Changes to a nanobody against a Kp4 domain protein from Pleosporales

The surface covered by the binder was a patch of helix and neighbouring loops, mixing aromatic, polar and charged side chains, on a killer toxin Kp4 domain-containing protein from Pleosporales. All structures and binding effects described here were computed, and none was measured.

Target sequence, possibly one domain of the protein: MHFSTPIIGAILAFGAQVSAKGINCEGSSNCGLITANLQQIVDKAQNVGDYYVFKNGEHIACIQGGGTAQGSLCAFLQGTAGVEGWKVKQLLGFIKDHGCKKCGSVPRDYPNHNDINYSGQLTVNWVQ

Starting nanobody: EVQLVESGGGLVQAGGSLRLSCVASGITISGRYLAWYRQPPGNERDWVATIGKTTTMYADSVKGRFTVSRDNAKNTLYLQMNSLEPEDTATYYCWDYGSKIWGQGTLVTVSS

Here is the predicted structure of the unmutated complex.
Amino acid sequence: MHFSTPIIGAILAFGAQVSAKGINCEGSSNCGLITANLQQIVDKAQNVGDYYVFKNGEHIACIQGGGTAQGSLCAFLQGTAGVEGWKVKQLLGFIKDHGCKKCGSVPRDYPNHNDINYSGQLTVNWVQ
Amino acid sequence: EVQLVESGGGLVQAGGSLRLSCVASGITISGRYLAWYRQPPGNERDWVATIGKTTTMYADSVKGRFTVSRDNAKNTLYLQMNSLEPEDTATYYCWDYGSKIWGQGTLVTVSS
Repeated sequence: MHFSTPIIGAILAFGAQVSAKGINCEGSSNCGLITANLQQIVDKAQNVGDYYVFKNGEHIACIQGGGTAQGSLCAFLQGTAGVEGWKVKQLLGFIKDHGCKKCGSVPRDYPNHNDINYSGQLTVNWVQ
Repeated sequence: EVQLVESGGGLVQAGGSLRLSCVASGITISGRYLAWYRQPPGNERDWVATIGKTTTMYADSVKGRFTVSRDNAKNTLYLQMNSLEPEDTATYYCWDYGSKIWGQGTLVTVSS
């Protein structure tokens, strides 16, 4: 088994290029098995303080899943941190406007940069 | 050329109401992400409200008192401000996320 190490001064393209990934409605297969929905997350997130600063992975809002899957539907940051509550509210609104019903993700700098690899994302997904 | 022109600011007593307008040219506002921001005297520009295709979102300080809307036929964004407080005193700007253009602002002064 060989570990690939990035080389300073020479940028090697890994075997798979990192592709842009924009706003989407993807998530766990459990997203289809729960009765909790994105609108409930958007509504609950309205109670988040505008100046509260979220850490990576910190749950912003959760709704117990319901239906046949145990767990919850939760919103949280991935690949980024330091996003204030007012911005989180905007980002959740973008996911809803995209047409997502349950799960989905939005790049932190959407719509100016529609690529999660630029600055990470906010995601709404099923969690255990 | 994209231009956003705010109007409707003025002096109003606390508890009063005011409607701001933002007329756009060079873009069609239908379906766009647009926002209102405000800059209190001596402070940074703060987010007030955002309107998208099917959603509206509001800052804590204005929730329940302010309503953002648009009239696509007039290419105009509105901010209805009710139950105004002295803390709402600021220059109000509209913002287009797509073009990254600000308007020039309209001053709202709320007296006690």

Numbering ran sequentially along each chain and followed no antibody scheme. The binder's CDR loops faced the target's helical Gln90, Gly93, Phe94, Lys96 and Asp97, and the loop around Pro111. Its framework met target Gln46, Asp50, Trp86 and Lys89. Each step altered the current lead, initially the starting nanobody.

Step 1 was M57Y in CDR2. Taken alone, it was predicted to bind far less tightly than the current lead. Binder Met57 had rested against target Gly93, and the variant had no reliable placement. A rigid ring may fit poorly where a flexible methionine lay close to the helix.

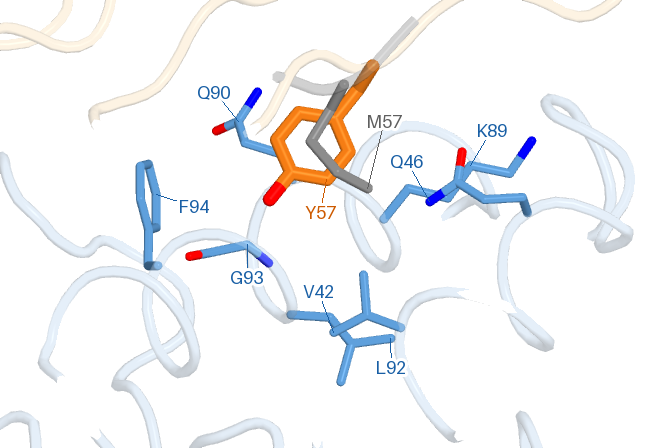
M57Y near target Gln90, Gly93 and Phe94, with the old side chain gray, the new one orange and the target's residues blue. These views use one predicted model apiece and draw its polar contacts as dashes; some don't hold up in repeat predictions, and the text doesn't count them.

Step 2 was Y97T in CDR3. In the model, it left the binder much worse at binding. Binder Tyr97 had hydrogen-bonded to target Gln90, lain against Phe94 and Pro111, and bonded through its backbone to Asn112. The variant could not be placed with confidence, perhaps because threonine is too short to span these residues.

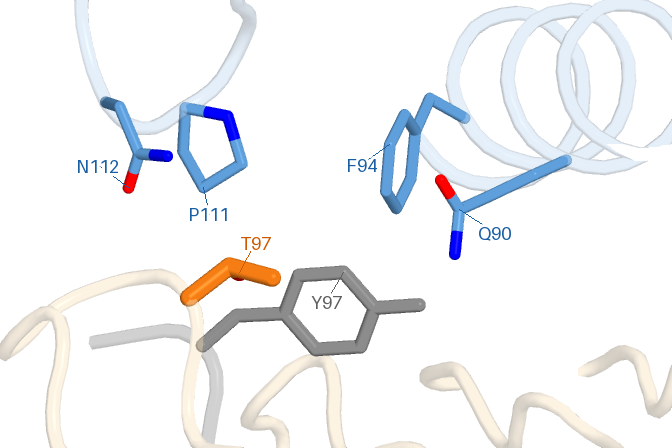
Y97T with target Gln90, Phe94, Pro111 and Asn112.

Step 3 combined T54G in CDR2 with G98P in CDR3. The predicted direction of binding was sharply downward. Binder Thr54 had hydrogen-bonded to target Asp97 through side chain and backbone, while Gly98 had no steady contact. No dependable complex emerged, and either the missing hydroxyl or the stiffened loop could have been responsible.

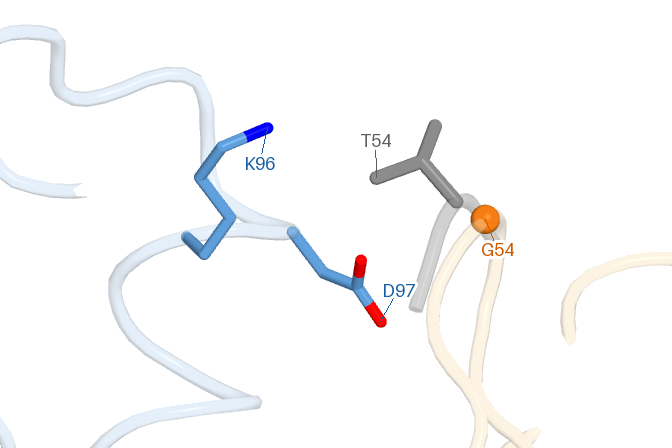
T54G with target Lys96 and Asp97.

Step 4 paired T55V in CDR2 with G98N in CDR3. Predicted affinity improved, and the variant became the current lead. Binder Val55 gave up threonine's side-chain hydrogen bond to target Asp97, but kept the backbone bond, stayed against Lys96 and Asp97, and added Gly93. Binder Asn98 only grazed target Pro111 and Asn112, while binder Tyr33 gained a hydrogen bond to target Asp97. This step could not apportion credit between the changes.

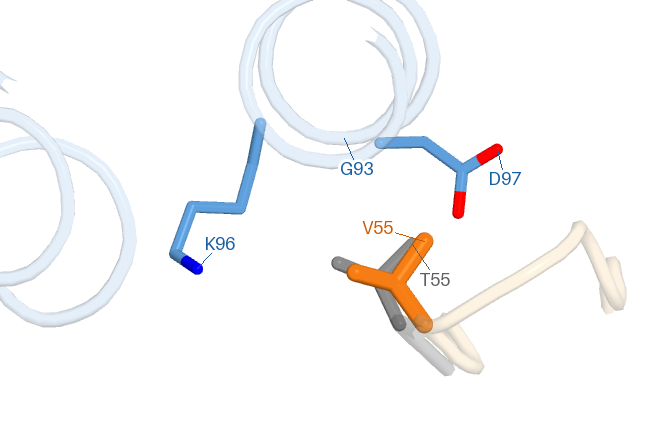
T55V with target Gly93, Lys96 and Asp97.

Step 5 made K53R and M57Y, both in CDR2. Computed affinity stood far below that of the current lead. Binder Lys53 had touched target Asp97 and bonded to it through the backbone, and Met57 now lay along target Gln90, Gly93 and Phe94. The variant's placement was uncertain. M57Y had already scored poorly alone, so little could be learned about the arginine.

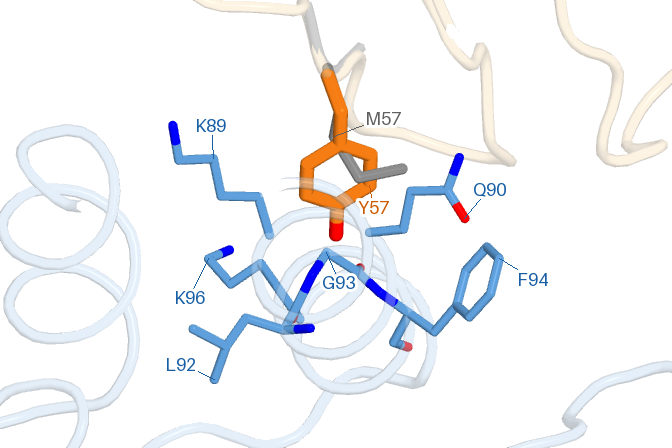
M57Y, laid onto the earlier design's pose, with target Gln90, Gly93 and Phe94.

Step 6 was Y33W in CDR1. The variant was expected to bind more tightly and became the current lead. Binder Trp33 kept tyrosine's contact with target Phe94 and hydrogen bond to Asp97, trading Tyr110 and Pro111 for Gly93. Glycine leaves a helix surface open, which plausibly suited a broad indole that could still donate a hydrogen bond. Elsewhere, binder Met57 left target Gly93 and reached Lys89, and hydrogen bonds from the binder's Val55 backbone to target Asp97 and from its Lys63 to target Gln46 were lost.

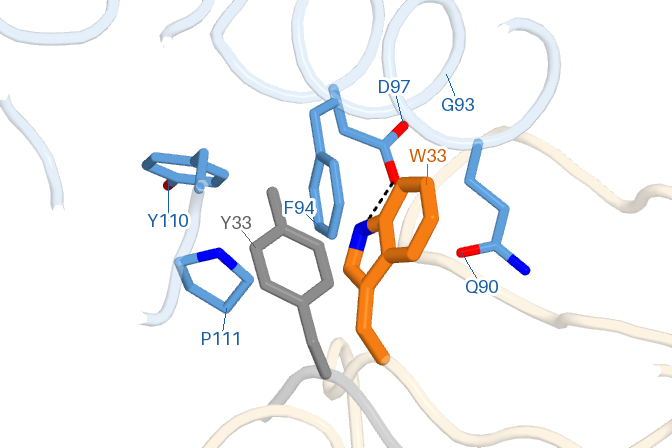
Y33W with target Gly93, Phe94, Asp97, Tyr110 and Pro111.

Step 7 was the reversal V55T. In the model, it left binding much weaker. Binder Val55 had touched target Gly93 and Lys96, whereas threonine reached only Lys96. The two side chains are nearly the same shape, so this spot appeared to prefer a methyl to a hydroxyl, at least alongside binder Trp33.

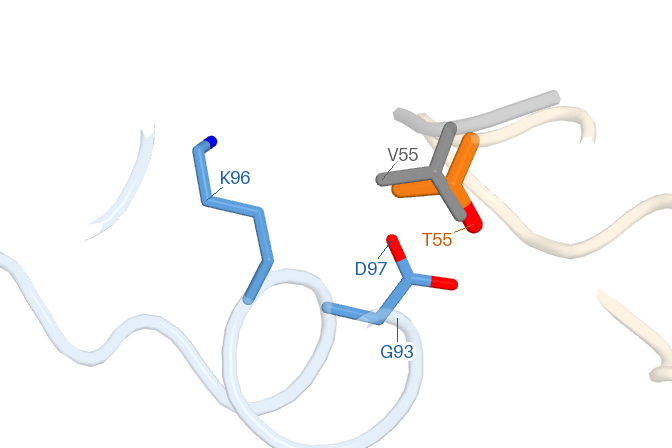
V55T with target Gly93, Lys96 and Asp97.

Step 8 was V55L. Predicted binding moved downward. Leucine kept target Gly93 but lost Lys96, and binder Trp33 lost its hydrogen bond to target Asp97. New interactions elsewhere, including a salt bridge from binder Lys100 to target Asp109, did not compensate. Nonpolar character was apparently insufficient without valine's compact shape.

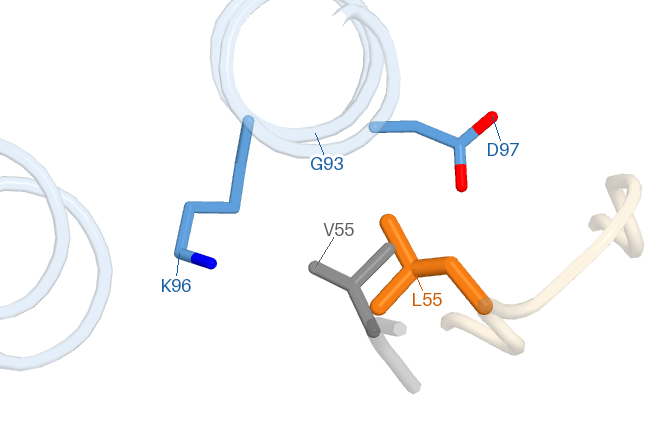
V55L with target Gly93, Lys96 and Asp97.

Step 9 was Y97H. Its computed affinity was diminished relative to the current lead. Histidine still met target Phe94 and Pro111 but lost tyrosine's contact and hydrogen bond with Gln90, which bonded to binder Thr50 instead. The smaller ring probably lacked the necessary reach.

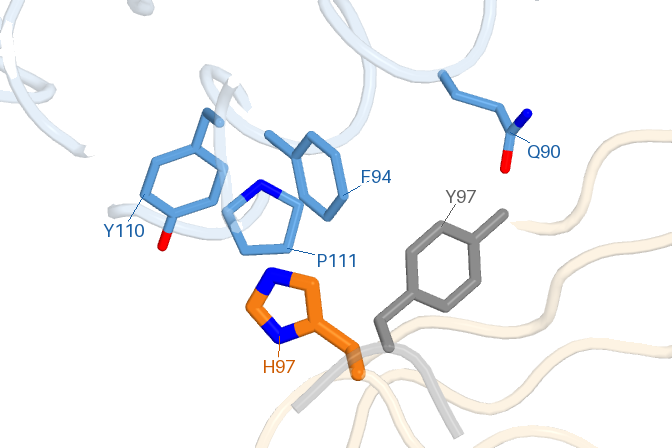
Y97H with target Gln90, Phe94 and Pro111.

Step 10 was K53D. Predicted affinity fell well below that of the current lead. Binder Lys53 had lain against target Asp97, and the variant found no convincing position on the target. Repulsion between neighbouring carboxylates was a likely cause.

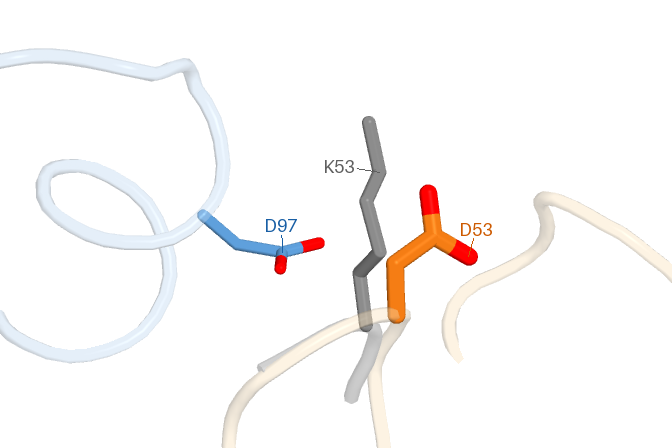
K53D with target Asp97.

Step 11 was T54V. By itself, it was expected to bind less tightly than the current lead. Binder Thr54 had hydrogen-bonded to target Lys96 and Asp97. Valine touched both and kept the backbone bond to Asp97, but could form neither side-chain bond. Unlike its neighbour at binder position 55, this site seemed to need its hydroxyl.

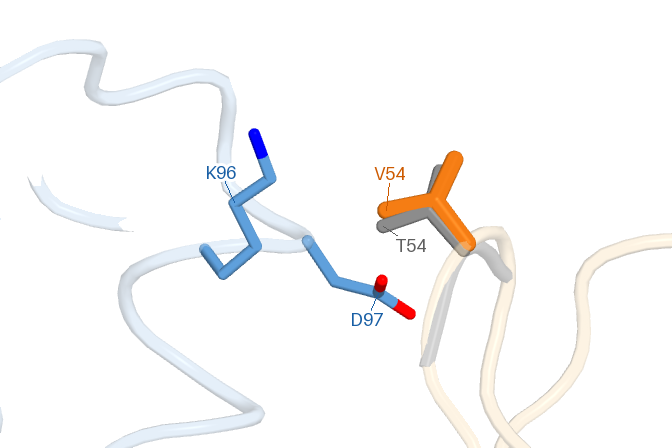
T54V with target Lys96 and Asp97.

Step 12 combined W33M and M57W. The pair left modelled binding far poorer. Binder Trp33 had covered target Gly93 and Phe94 and bonded to Asp97, while Met57 had touched Lys89 and Gln90. No trustworthy complex was obtained. Losing one indole or crowding in another could each explain that.

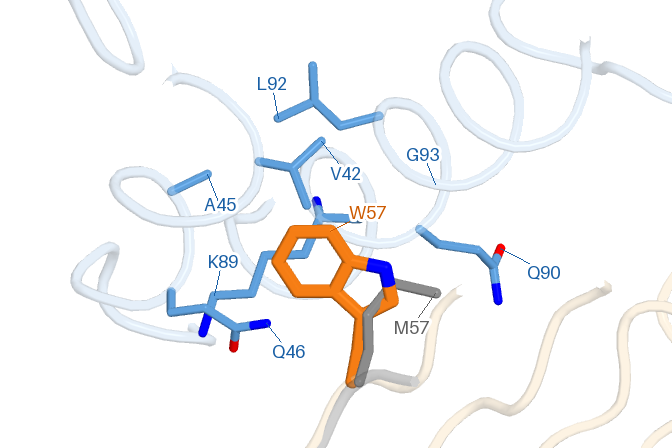
M57W with target Gln46, Lys89, Gln90 and Gly93.

Step 13 was Y58H in CDR2. The predicted direction was upward, and the variant became the current lead. Binder Tyr58 had only brushed target Gln46 and Lys89, and histidine made no steady contact. The contacts did not explain the gain.

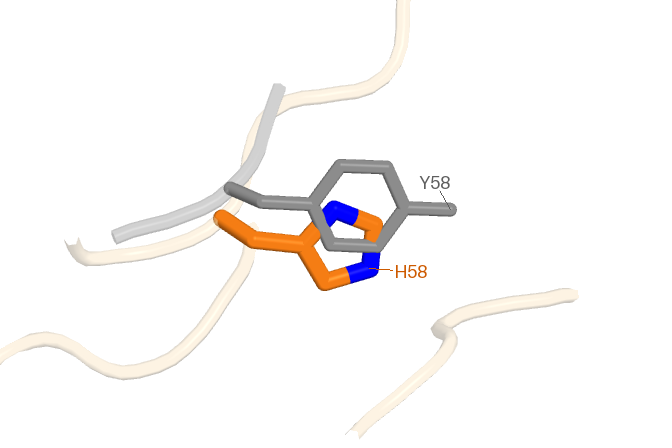
Y58H, with no target residue close enough to be drawn.

Step 14 paired G52L in CDR2 with K100V in CDR3. Computed affinity was greatly diminished. Binder Gly52 had been just within reach of target Asp97, and Lys100 had rested on target Asn112. The variant could not be positioned reliably. Leucine may have crowded the aspartate, but the two changes were never separated.

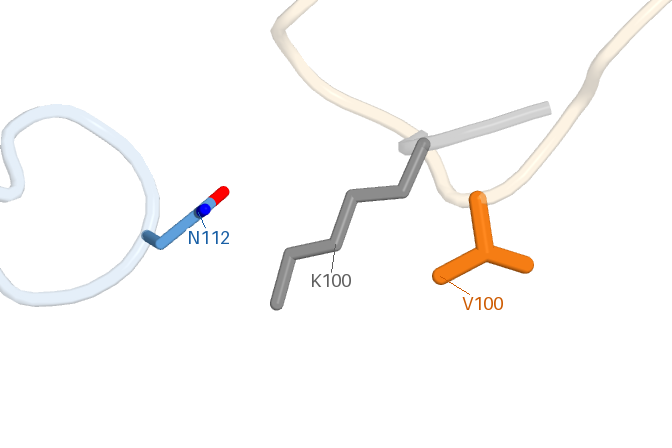
K100V, laid onto the earlier design's pose, with target Asn112.

Step 15 made W33Q and T54R. Predicted affinity stood far beneath that of the current lead. The changes removed binder Trp33, which by now also touched target Gln90, and the Thr54 hydroxyl that bonded to target Lys96 and Asp97. The complex was poorly defined, and either loss might have mattered.

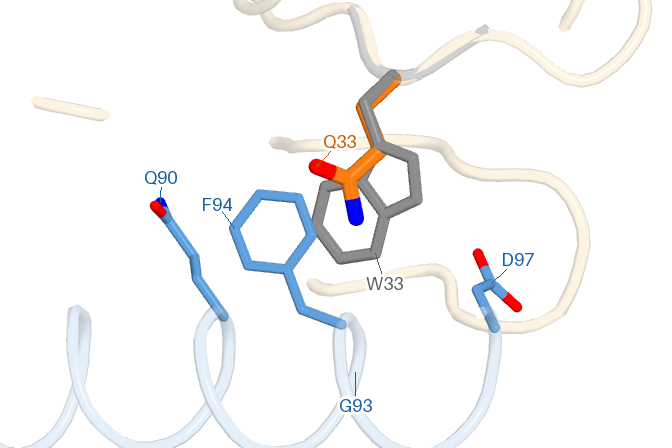
W33Q, laid onto the earlier design's pose, with target Gln90, Gly93, Phe94 and Asp97.

Step 16 was Y97I. This variant was expected to bind much less tightly. Isoleucine kept target Phe94 and Pro111 but lost Gln90, and binder Thr54 lost its bond to target Lys96. Together with the threonine and histidine variants, this suggested that the site needed both tyrosine's long ring and its polar tip.

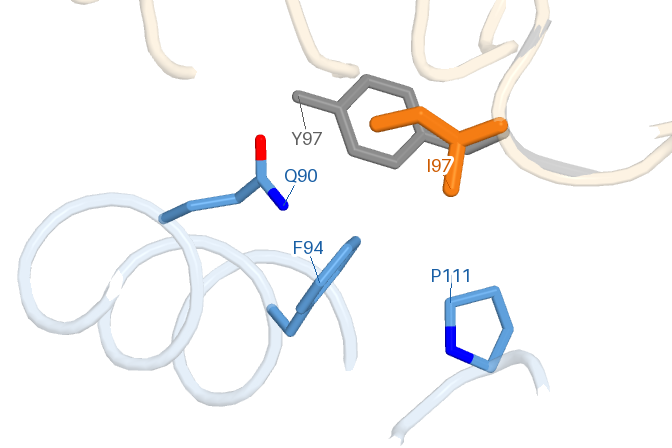
Y97I with target Gln90, Phe94 and Pro111.

Step 17 was W33R. In the model, binding became far worse. Binder Trp33 had spread over the target helix from Gln90 to Asp97, and the variant had no dependable placement. Arginine could in principle pair with the aspartate, but probably could not replace the broad aromatic face.

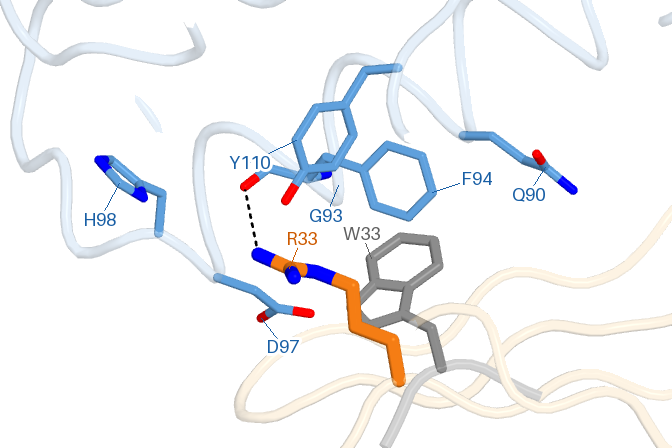
W33R with target Gln90, Gly93, Phe94 and Asp97.

Step 18 was V55H. Predicted binding went steeply downward. Binder Val55 had sat against target Gly93 and Lys96, and the variant's position was unresolved. Histidine is both larger and more polar, consistent with a preference for a small nonpolar group.

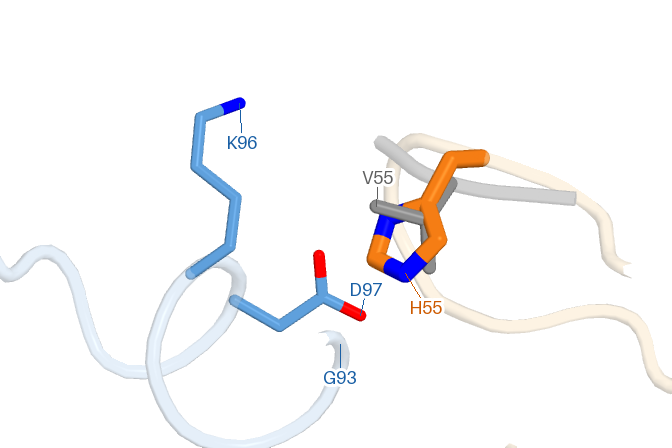
V55H with target Gly93, Lys96 and Asp97.

Step 19 was W33F. Computed affinity was much reduced. Phenylalanine still touched target Phe94 and Asp97 but lost Gln90, Gly93 and the hydrogen bond to Asp97. Binder Thr50 and Met57 picked up target Gln90 and Gly93 respectively, while binder Thr54 lost its bond to target Lys96. Aromatic character alone seemed inadequate without tryptophan's breadth and hydrogen-bond donor.

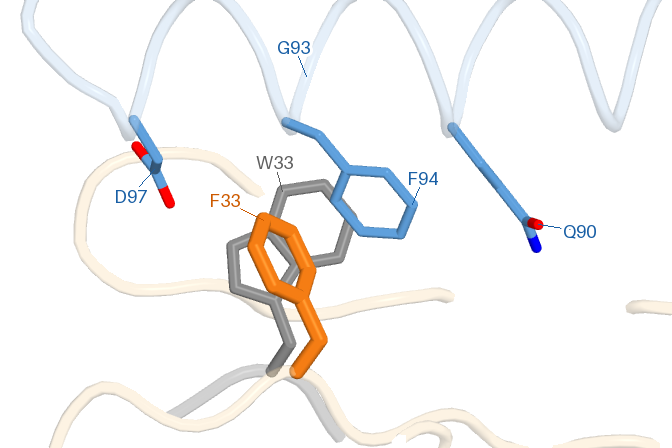
W33F with target Gln90, Gly93, Phe94 and Asp97.

The best design overall came from step 13 and carried Y33W, T55V, Y58H and G98N. It was predicted to bind far better than the starting nanobody, with a confidently modelled interface.

Final sequence: EVQLVESGGGLVQAGGSLRLSCVASGITISGRWLAWYRQPPGNERDWVATIGKTVTMHADSVKGRFTVSRDNAKNTLYLQMNSLEPEDTATYYCWDYNSKIWGQGTLVTVSS

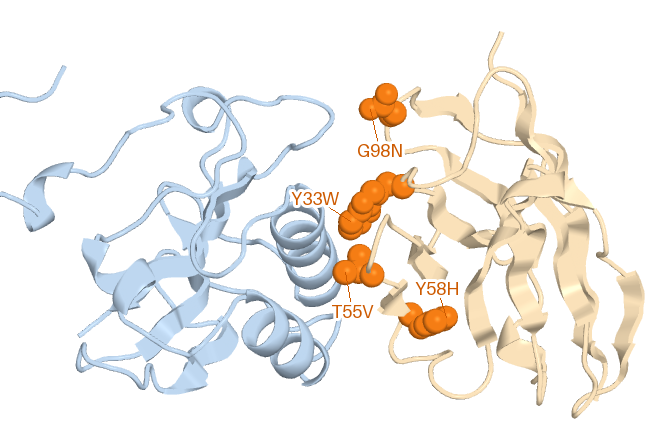
The whole final complex, with the target pale blue, the binder pale orange and the side chains that differ from the start as orange spheres.

The predictions favored a binder that covered the target helix from Gln90 to Asp97 and supplied hydrogen bonds at both ends. On the binder, that meant tryptophan at 33 over target Gly93 and Phe94, bonding to Asp97, and tyrosine at 97 reaching from target Pro111 to Gln90. In CDR2 they favored a hydroxyl at 54 for target Lys96 and Asp97, a compact nonpolar valine at 55, and a flexible methionine at 57. His58 was favored for unclear reasons, and Asn98 was never tested alone. The framework contacts, binder Trp47 with target Trp86 and binder Asp60 with target Asp50 and Lys89, were present in the final design but untested. The predictions argued against a negative charge at binder position 53, losing the hydroxyl at 54, polar or larger residues at 55, a bulky ring at 57, and smaller or non-aromatic replacements at 33 and 97.